The binder covers a patch of beta strands and neighboring loops on the eukaryotic large ribosomal subunit protein bL21c. Aromatic and aliphatic side chains make up much of this surface, with polar and charged ones alongside.

Target sequence: MKYAIVEISGRQFWVETGKYYDFNRIPTKLGQEIILNRVLLVNNDGEVLVGKPYLDTVKIKGKVLEHRRGKKTIVYKMRPKKKTRKKQGHRQELTRILIEDITIK

Starting design, a 64-residue minibinder: QSEEDRREFIRFGHMFMAGEPLPYKEMRRLLRRMREEDPEEMWRRLARNFLEQVKEQEEEDRRQ

Structure prediction before any mutation:
């Protein structure tokens, strides 16, 4: 199987070609092609390459499918003078990207 | 020493990505050791992240 580990905004993602993943919001237009170049590891059918810290010879091409919000997270706030709970909905801003190709030079 | 751990990291990674049944206890033990003891920062970070993924997968399996 062919997969890679990429670093985006300080987080690591394990990605395969032909699948989509939700990353933290990336300011790009829908349908735009992007290159993920902070690749930490690639496994190409048992042939493993590991970066020090990144693999300059690996490029991952993705396509921006949509910008979306994640699941609601309820944040409780307590007012000091009244013990009332105020629910605040918060959704993480995400960008869904289809991984189109993992190229190893 | 660390090379043996890194080989096991890769083996477990394949199992994880392939959707195979996972030996959670062994994986957590390895990844905690690598997170704390691998001499290279990149490998410590890889182990930390993979440990998070393994814990999430283990919790998901319990709910099913």
């Amino acid at each position: 199987m062919k997969y890679a580990i990429v670093e985006i905004s300080g987080r690591q993602f394990w990605v395969e070609t032909g699948k989509y993943y939700d990353f933290n919001r990336i300011p790009t237009k829908l349908g735009q092609e992007i290159i993920l170049n902070r690749v930490l590891l690639v496994n190409n059918d048992g042939e493993v390459l590991v970066g020090k810290p990144y693999l300059d010879t690996v490029k991952i091409k993705g396509k921006v499918l949509e910008h979306r919000r994640g699941k609601k997270t309820i944040v409780y706030k307590m007012r000091p003078k009244k013990k009332t709970r105020k629910k605040q909905g918060h959704r993480q801003e995400l960008t869904r990207i289809l991984i189109e190709d993992i190229t190893i030079k | 020493q660390s090379e043996e751990d890194r080989r096991e990291f890769i083996r477990f990674g394949h199992m994880f990505m392939a959707g195979e049944p996972l030996p959670y206890k062994e994986m957590r033990r390895l990844l905690r050791r690598m997170r704390e003891e691998d001499p290279e920062e990149m490998w410590r970070r890889l182990a930390r992240n993979f440990l998070e993924q393994v814990k999430e997968q283990e919790e998901e399996d319990r709910r099913q």

All structures and outcomes here are computed, and none comes from a binding measurement.

The binder presents helices 1 and 3 to the target. Helix 1 reaches the target's Met1, Tyr3, Trp14, Glu16 and Val48, while helix 3 runs across Ile5, Glu7, Gln12, Trp14, Leu40, Val50 and Pro53. Each step makes one or two changes to the parent sequence, meaning the best binder so far, and is compared with it.

The first step is A18F, and the binder is predicted to be much looser than the parent sequence. Ala18 in helix 1 only grazes the target's Met1, and with phenylalanine there the model finds no convincing complex. A lightly touching methyl group may have little room to grow into a ring.

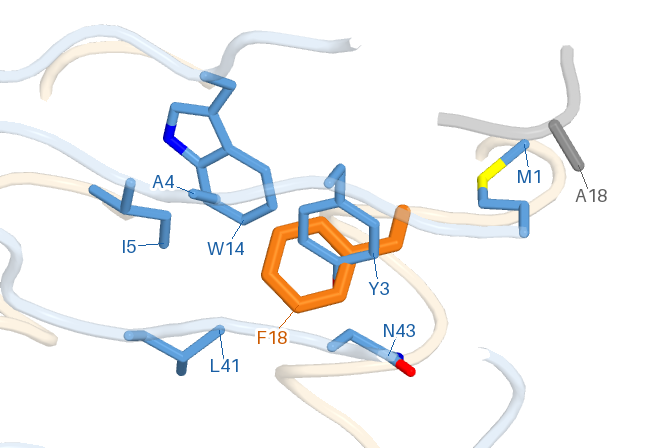
A18F laid onto the parent's pose near the target's Met1, Tyr3 and Trp14, with the old side chain gray, the new one orange and target residues blue. Each close-up shows one of several predicted models, with close polar atoms joined by dashes; the discussion ignores those that don't recur across predictions.

With I10S and M42V, predicted binding comes out far weaker than for the parent sequence. The binder's Ile10 rests on the target's Val48, and its Met42 on Val50 and Pro53. Serine is small and polar and valine has less reach, so either could explain why the variant has no dependable placement.

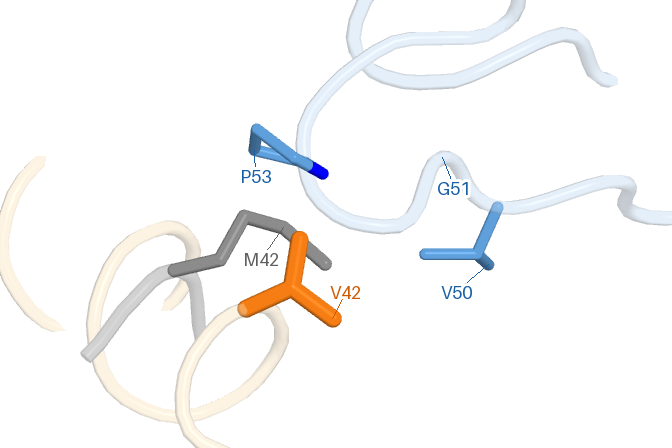
M42V beside the target's Val50, Gly51 and Pro53.

If M17I is tested, it is expected to come out far behind the parent sequence. Met17 in helix 1 lies against the target's Met1, Tyr3, Trp14 and Glu16, and the isoleucine variant docks uncertainly. Both side chains are hydrophobic, which suggests that methionine's flexible, unbranched shape matters.

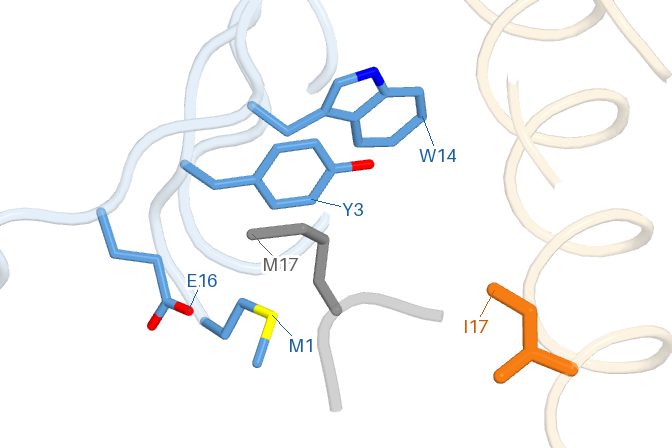
M17I overlaid on the parent's pose, with the target's Met1, Tyr3, Trp14 and Glu16.

F50I likely gives a much looser binder than the parent sequence. Phe50 in helix 3 sits against the target's Trp14, and the model cannot place the variant reliably. A flat ring probably meets the indole better than a short, branched side chain does.

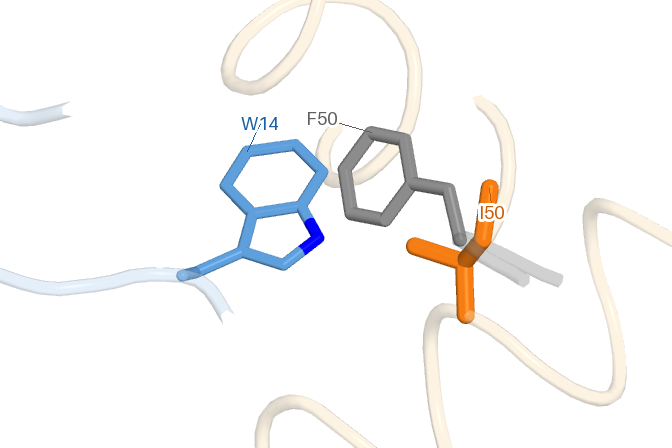
F50I superimposed on the parent's pose next to the target's Trp14.

With G13L and N49T, modelled binding is weaker than for the parent sequence, and the arrangement is in doubt. The binder's Gly13 just brushes the target's Tyr3 and Trp14, while its Asn49 leans on Gln12 and hydrogen bonds to Trp14. Leucine may crowd the aromatics, or threonine may fall short of the hydrogen bond; the pair doesn't tell us which.

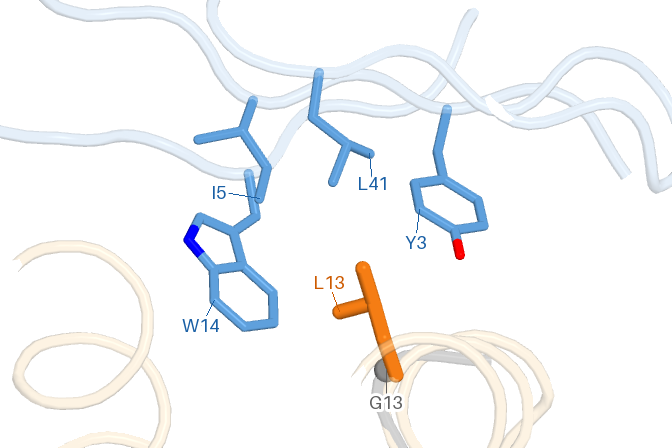
G13L among the target's Tyr3, Ile5, Trp14 and Leu41.

Tested alone, G13E is predicted to land far behind the parent sequence, with no trustworthy binding mode. It puts bulk and charge where the binder's glycine passes the target's Tyr3 and Trp14. Together with the leucine variant, this suggests that helix 1 has little spare room here.

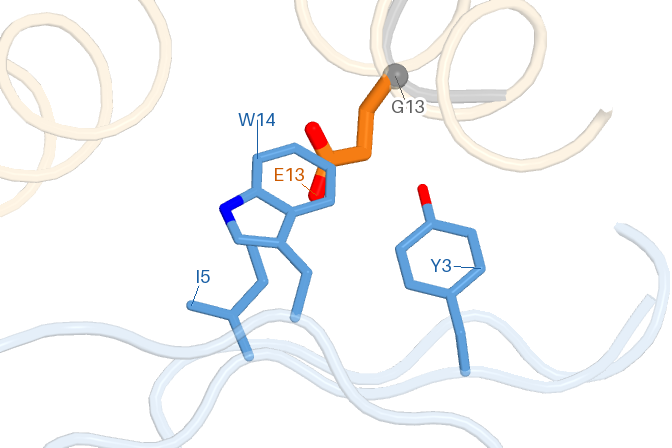
G13E laid onto the parent's pose by the target's Tyr3, Ile5 and Trp14.

Next come W43Q and R45Y, and the binder is likely far looser than the parent sequence. In helix 3, Trp43 covers the target's Val50 and Arg45 forms a salt bridge with its Glu7. The variant gives up both a large hydrophobic face and a positive charge, and it has no clear docking position. The blame cannot be divided between them.

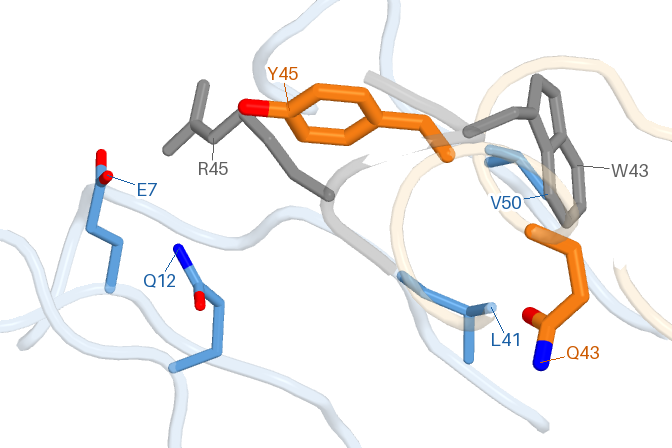
W43Q and R45Y with the target's Glu7, Gln12, Leu41 and Val50.

With M17Y, computed binding comes out much weaker than for the parent sequence, and the complex is poorly defined. A rigid ring presumably cannot follow the contour of the target's Met1, Tyr3, Trp14 and Glu16 as methionine does. As with isoleucine, shape looks like the problem.

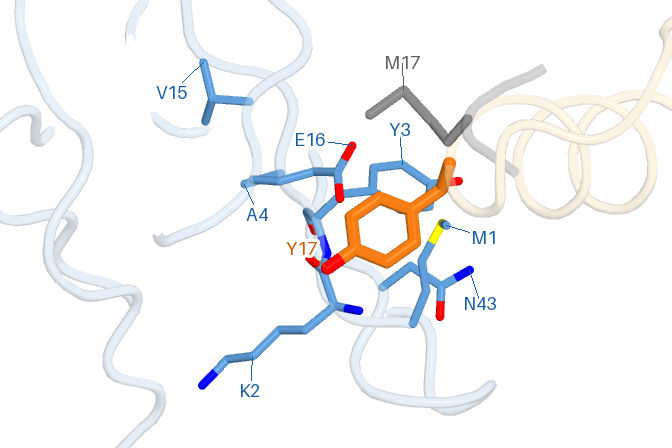
M17Y overlaid on the parent's pose near the target's Met1, Tyr3, Val15 and Glu16.

If R7K and R45N are tested together, the prediction puts them ahead of the parent sequence. Position 7 in helix 1 has no lasting target contact with either side chain. Asn45 loses the salt bridge to the target's Glu7 and only skims Gln12, while the binder's His14 now settles against the target's Met1. The contacts don't really explain the gain, but the salt bridge appears dispensable. Both changes enter the parent sequence.

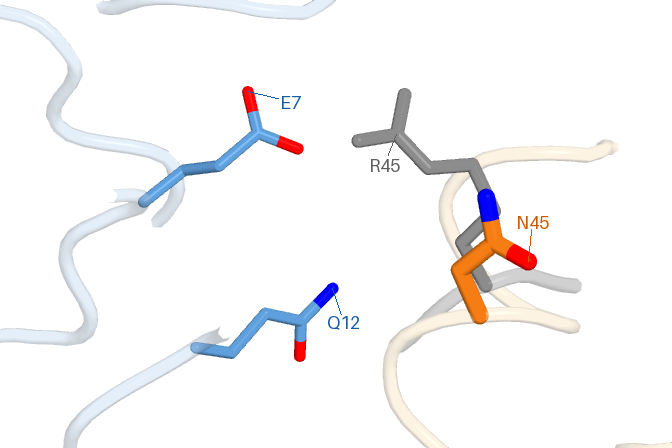
R45N beside the target's Glu7 and Gln12.

Pairing M17I with L46T gives a binder predicted to be far looser than the parent sequence, with no settled placement. The binder's Leu46 normally lies on the target's Ile5 and Leu40, a greasy spot that seems ill suited to a small polar threonine. M17I already fares badly alone, though, so this says little about position 46.

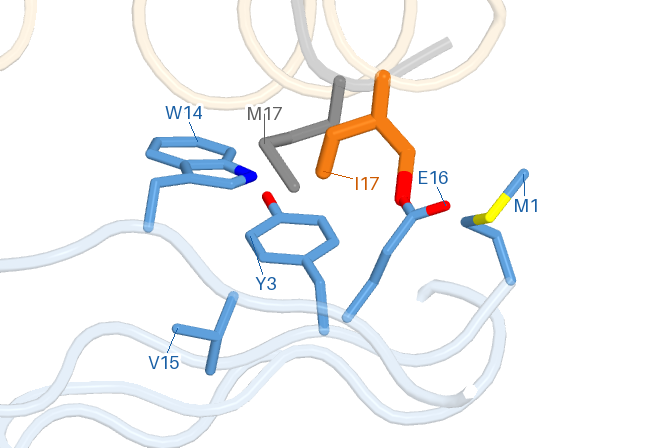
M17I with the target's Met1, Tyr3, Trp14, Val15 and Glu16.

With H14Y and L46A, predicted binding is far weaker than for the parent sequence, and the model is unsure where the binder sits. Tyrosine enlarges the binder ring that meets the target's Met1, while alanine removes most of the side chain covering Ile5 and Leu40. Crowding at one site or a gap at the other could be responsible.

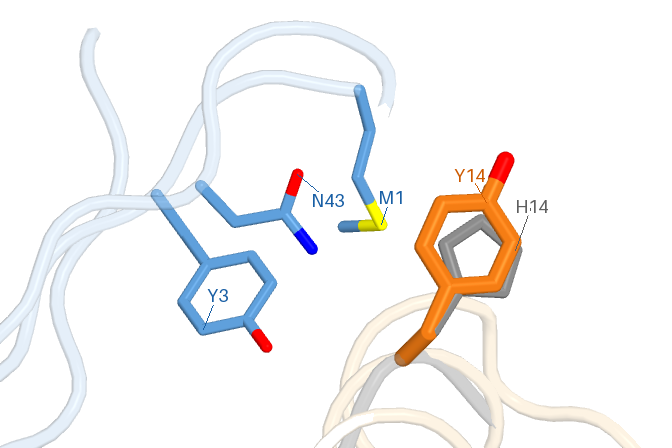
H14Y superimposed on the parent's pose near the target's Met1, Tyr3 and Asn43.

If F50Y and Q53A are tested, they are expected to trail the parent sequence by a wide margin. Tyrosine adds a hydroxyl to the ring lying on the target's Trp14, and alanine removes a binder glutamine that lightly touches Gln12 and Trp14. No reliable complex emerges. The hydroxyl may be hard to bury, but the two effects are not separated.

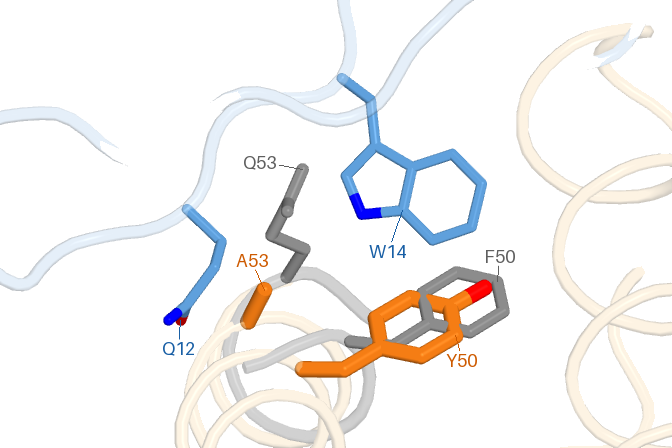
F50Y and Q53A by the target's Gln12 and Trp14.

L46I on its own likely leaves the binder much looser than the parent sequence, without a credible docked structure. Isoleucine matches leucine in size but branches closer to the backbone. Given the threonine and alanine variants too, the target's Ile5 and Leu40 seem to need leucine's particular reach and shape.

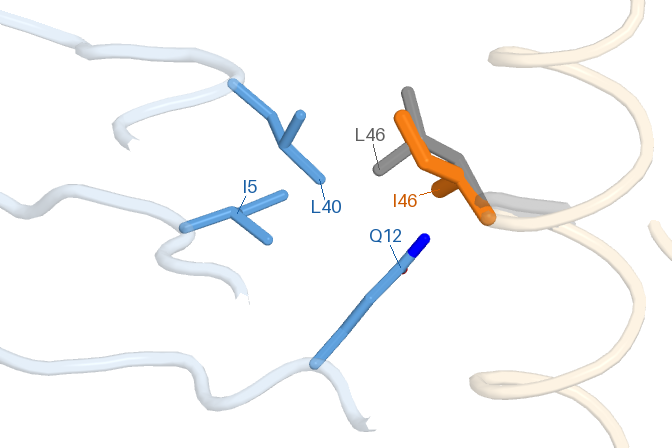
L46I laid onto the parent's pose with the target's Ile5, Gln12 and Leu40.

With F16W, modelled binding comes out stronger than for the parent sequence. Phe16 in helix 1 makes no consistent target contact, whereas tryptophan reaches the target's Trp14. The binder's Gln53 also gains a hydrogen bond to the backbone of the target's Gln12. The larger ring probably helps by extending the aromatic cover around Trp14, and the change is carried forward.

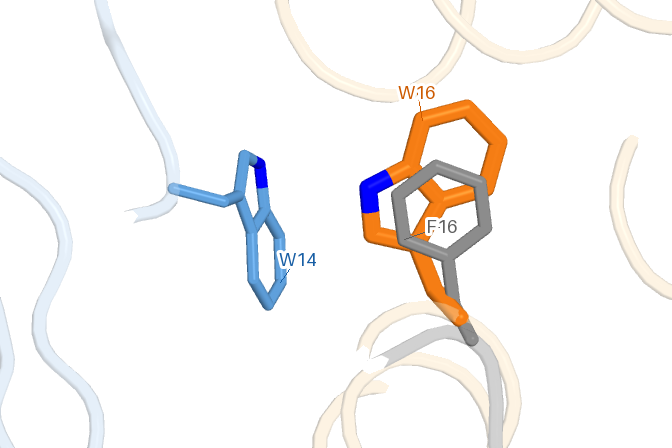
F16W next to the target's Trp14.

If Q53L is tested, it is predicted to fall behind the parent sequence. Leucine cannot make the hydrogen bond from this helix 3 position to the backbone of the target's Gln12, and it offers only a glancing touch on Trp14 in return. That points to a need for a polar group here.

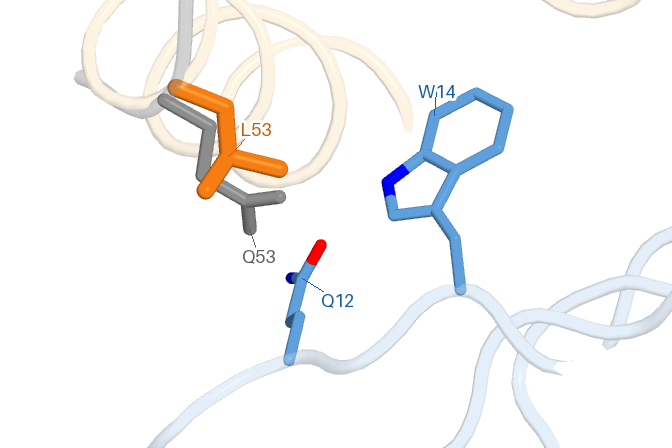
Q53L beside the target's Gln12 and Trp14.

Combining I10V with M17I likely makes the binder far looser than the parent sequence. The binder's Val10 still meets the target's Val48, and Ile17 keeps Met1, Tyr3, Trp14 and Glu16 but loses Val15. In helix 3, Leu46 comes off the target's Ile5 while Met42 picks up Gly51. These modest shifts hardly explain so large a drop, although it agrees with the earlier M17I results.

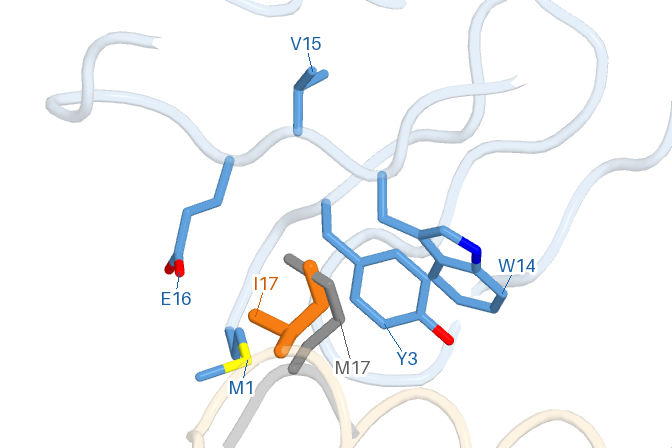
M17I against the target's Met1, Tyr3, Trp14, Val15 and Glu16.

With N45R and K55L, computed binding is stronger than for the parent sequence. Where Asn45 only skims the target's Gln12, the restored arginine forms a salt bridge with Glu7 and hydrogen bonds to Tyr54, though it also approaches the like-charged Arg38. Position 55 in helix 3 stays clear of steady target contact. Elsewhere, the binder's His14 gains packing and a hydrogen bond with the target's Tyr3, Met42 reaches Gly51, and Ile10 leaves Val48.

It is tempting to credit the arginine, but removing it was also part of a predicted gain, and neither step isolates it. Both changes are kept.

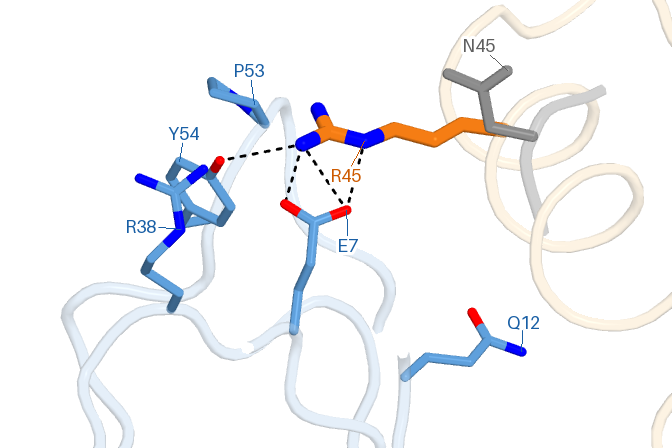
N45R with the target's Glu7, Gln12, Arg38 and Tyr54.

If K25P and Q53L are tested, they are expected to come out behind the parent sequence. Position 25 in helix 2 has no regular target contact before or after, though proline could disturb the helix. Leu53 still touches the target's Gln12 but loses the backbone hydrogen bond and the contact with Arg11. The binder's Asn49 also loses its hydrogen bond to Gln12, and Trp43 slips off the target's Leu41, while Arg45 moves away from Arg38. The result is consistent with Q53L alone.

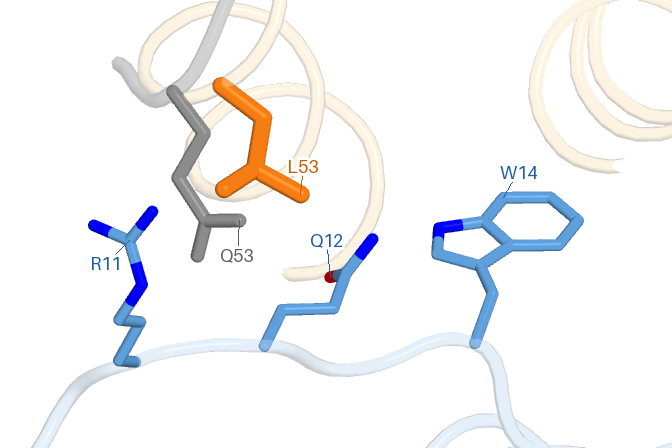
Q53L near the target's Arg11, Gln12 and Trp14.

The best design overall carries R7K, F16W and K55L, with position 45 back at its original arginine. It is predicted to bind far better than the start, and its interface is modelled with confidence.

Final sequence: QSEEDRKEFIRFGHMWMAGEPLPYKEMRRLLRRMREEDPEEMWRRLARNFLEQVLEQEEEDRRQ

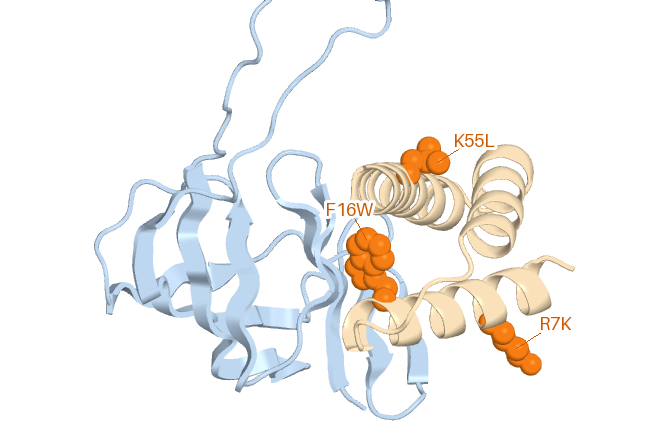
The whole final complex, with the target pale blue, the binder pale orange and the side chains that differ from the start as orange spheres.

For this target, the predictions favor close hydrophobic cover around its Trp14, supplied by the binder's Phe9, Trp16, Met17 and Phe50. They prefer flexible methionine at 17, which also meets the target's Met1 and Tyr3 alongside the binder's His14. On helix 3 they favor leucine at 46 over the target's Ile5 and Leu40. The large hydrophobic Met42 and Trp43 cover the area around the target's Val50, although each is changed only as part of a pair.

Along the polar edge, the predictions favor glutamine at 53 for its bond to the backbone of the target's Gln12. In the final model, the binder's Asn49 hydrogen bonds to the target's Glu7 and Gln12, and its Glu56 pairs with Arg11. The binder's Arg45 suits the target's Glu7 but does not appear essential.

The predictions argue against adding bulk at binder positions 13 and 18, putting isoleucine at 17, 46 or 50, and replacing Met17 with tyrosine or Gln53 with leucine. Even swaps that look conservative can be costly here, so the shape of a side chain seems to count as much as its hydrophobicity.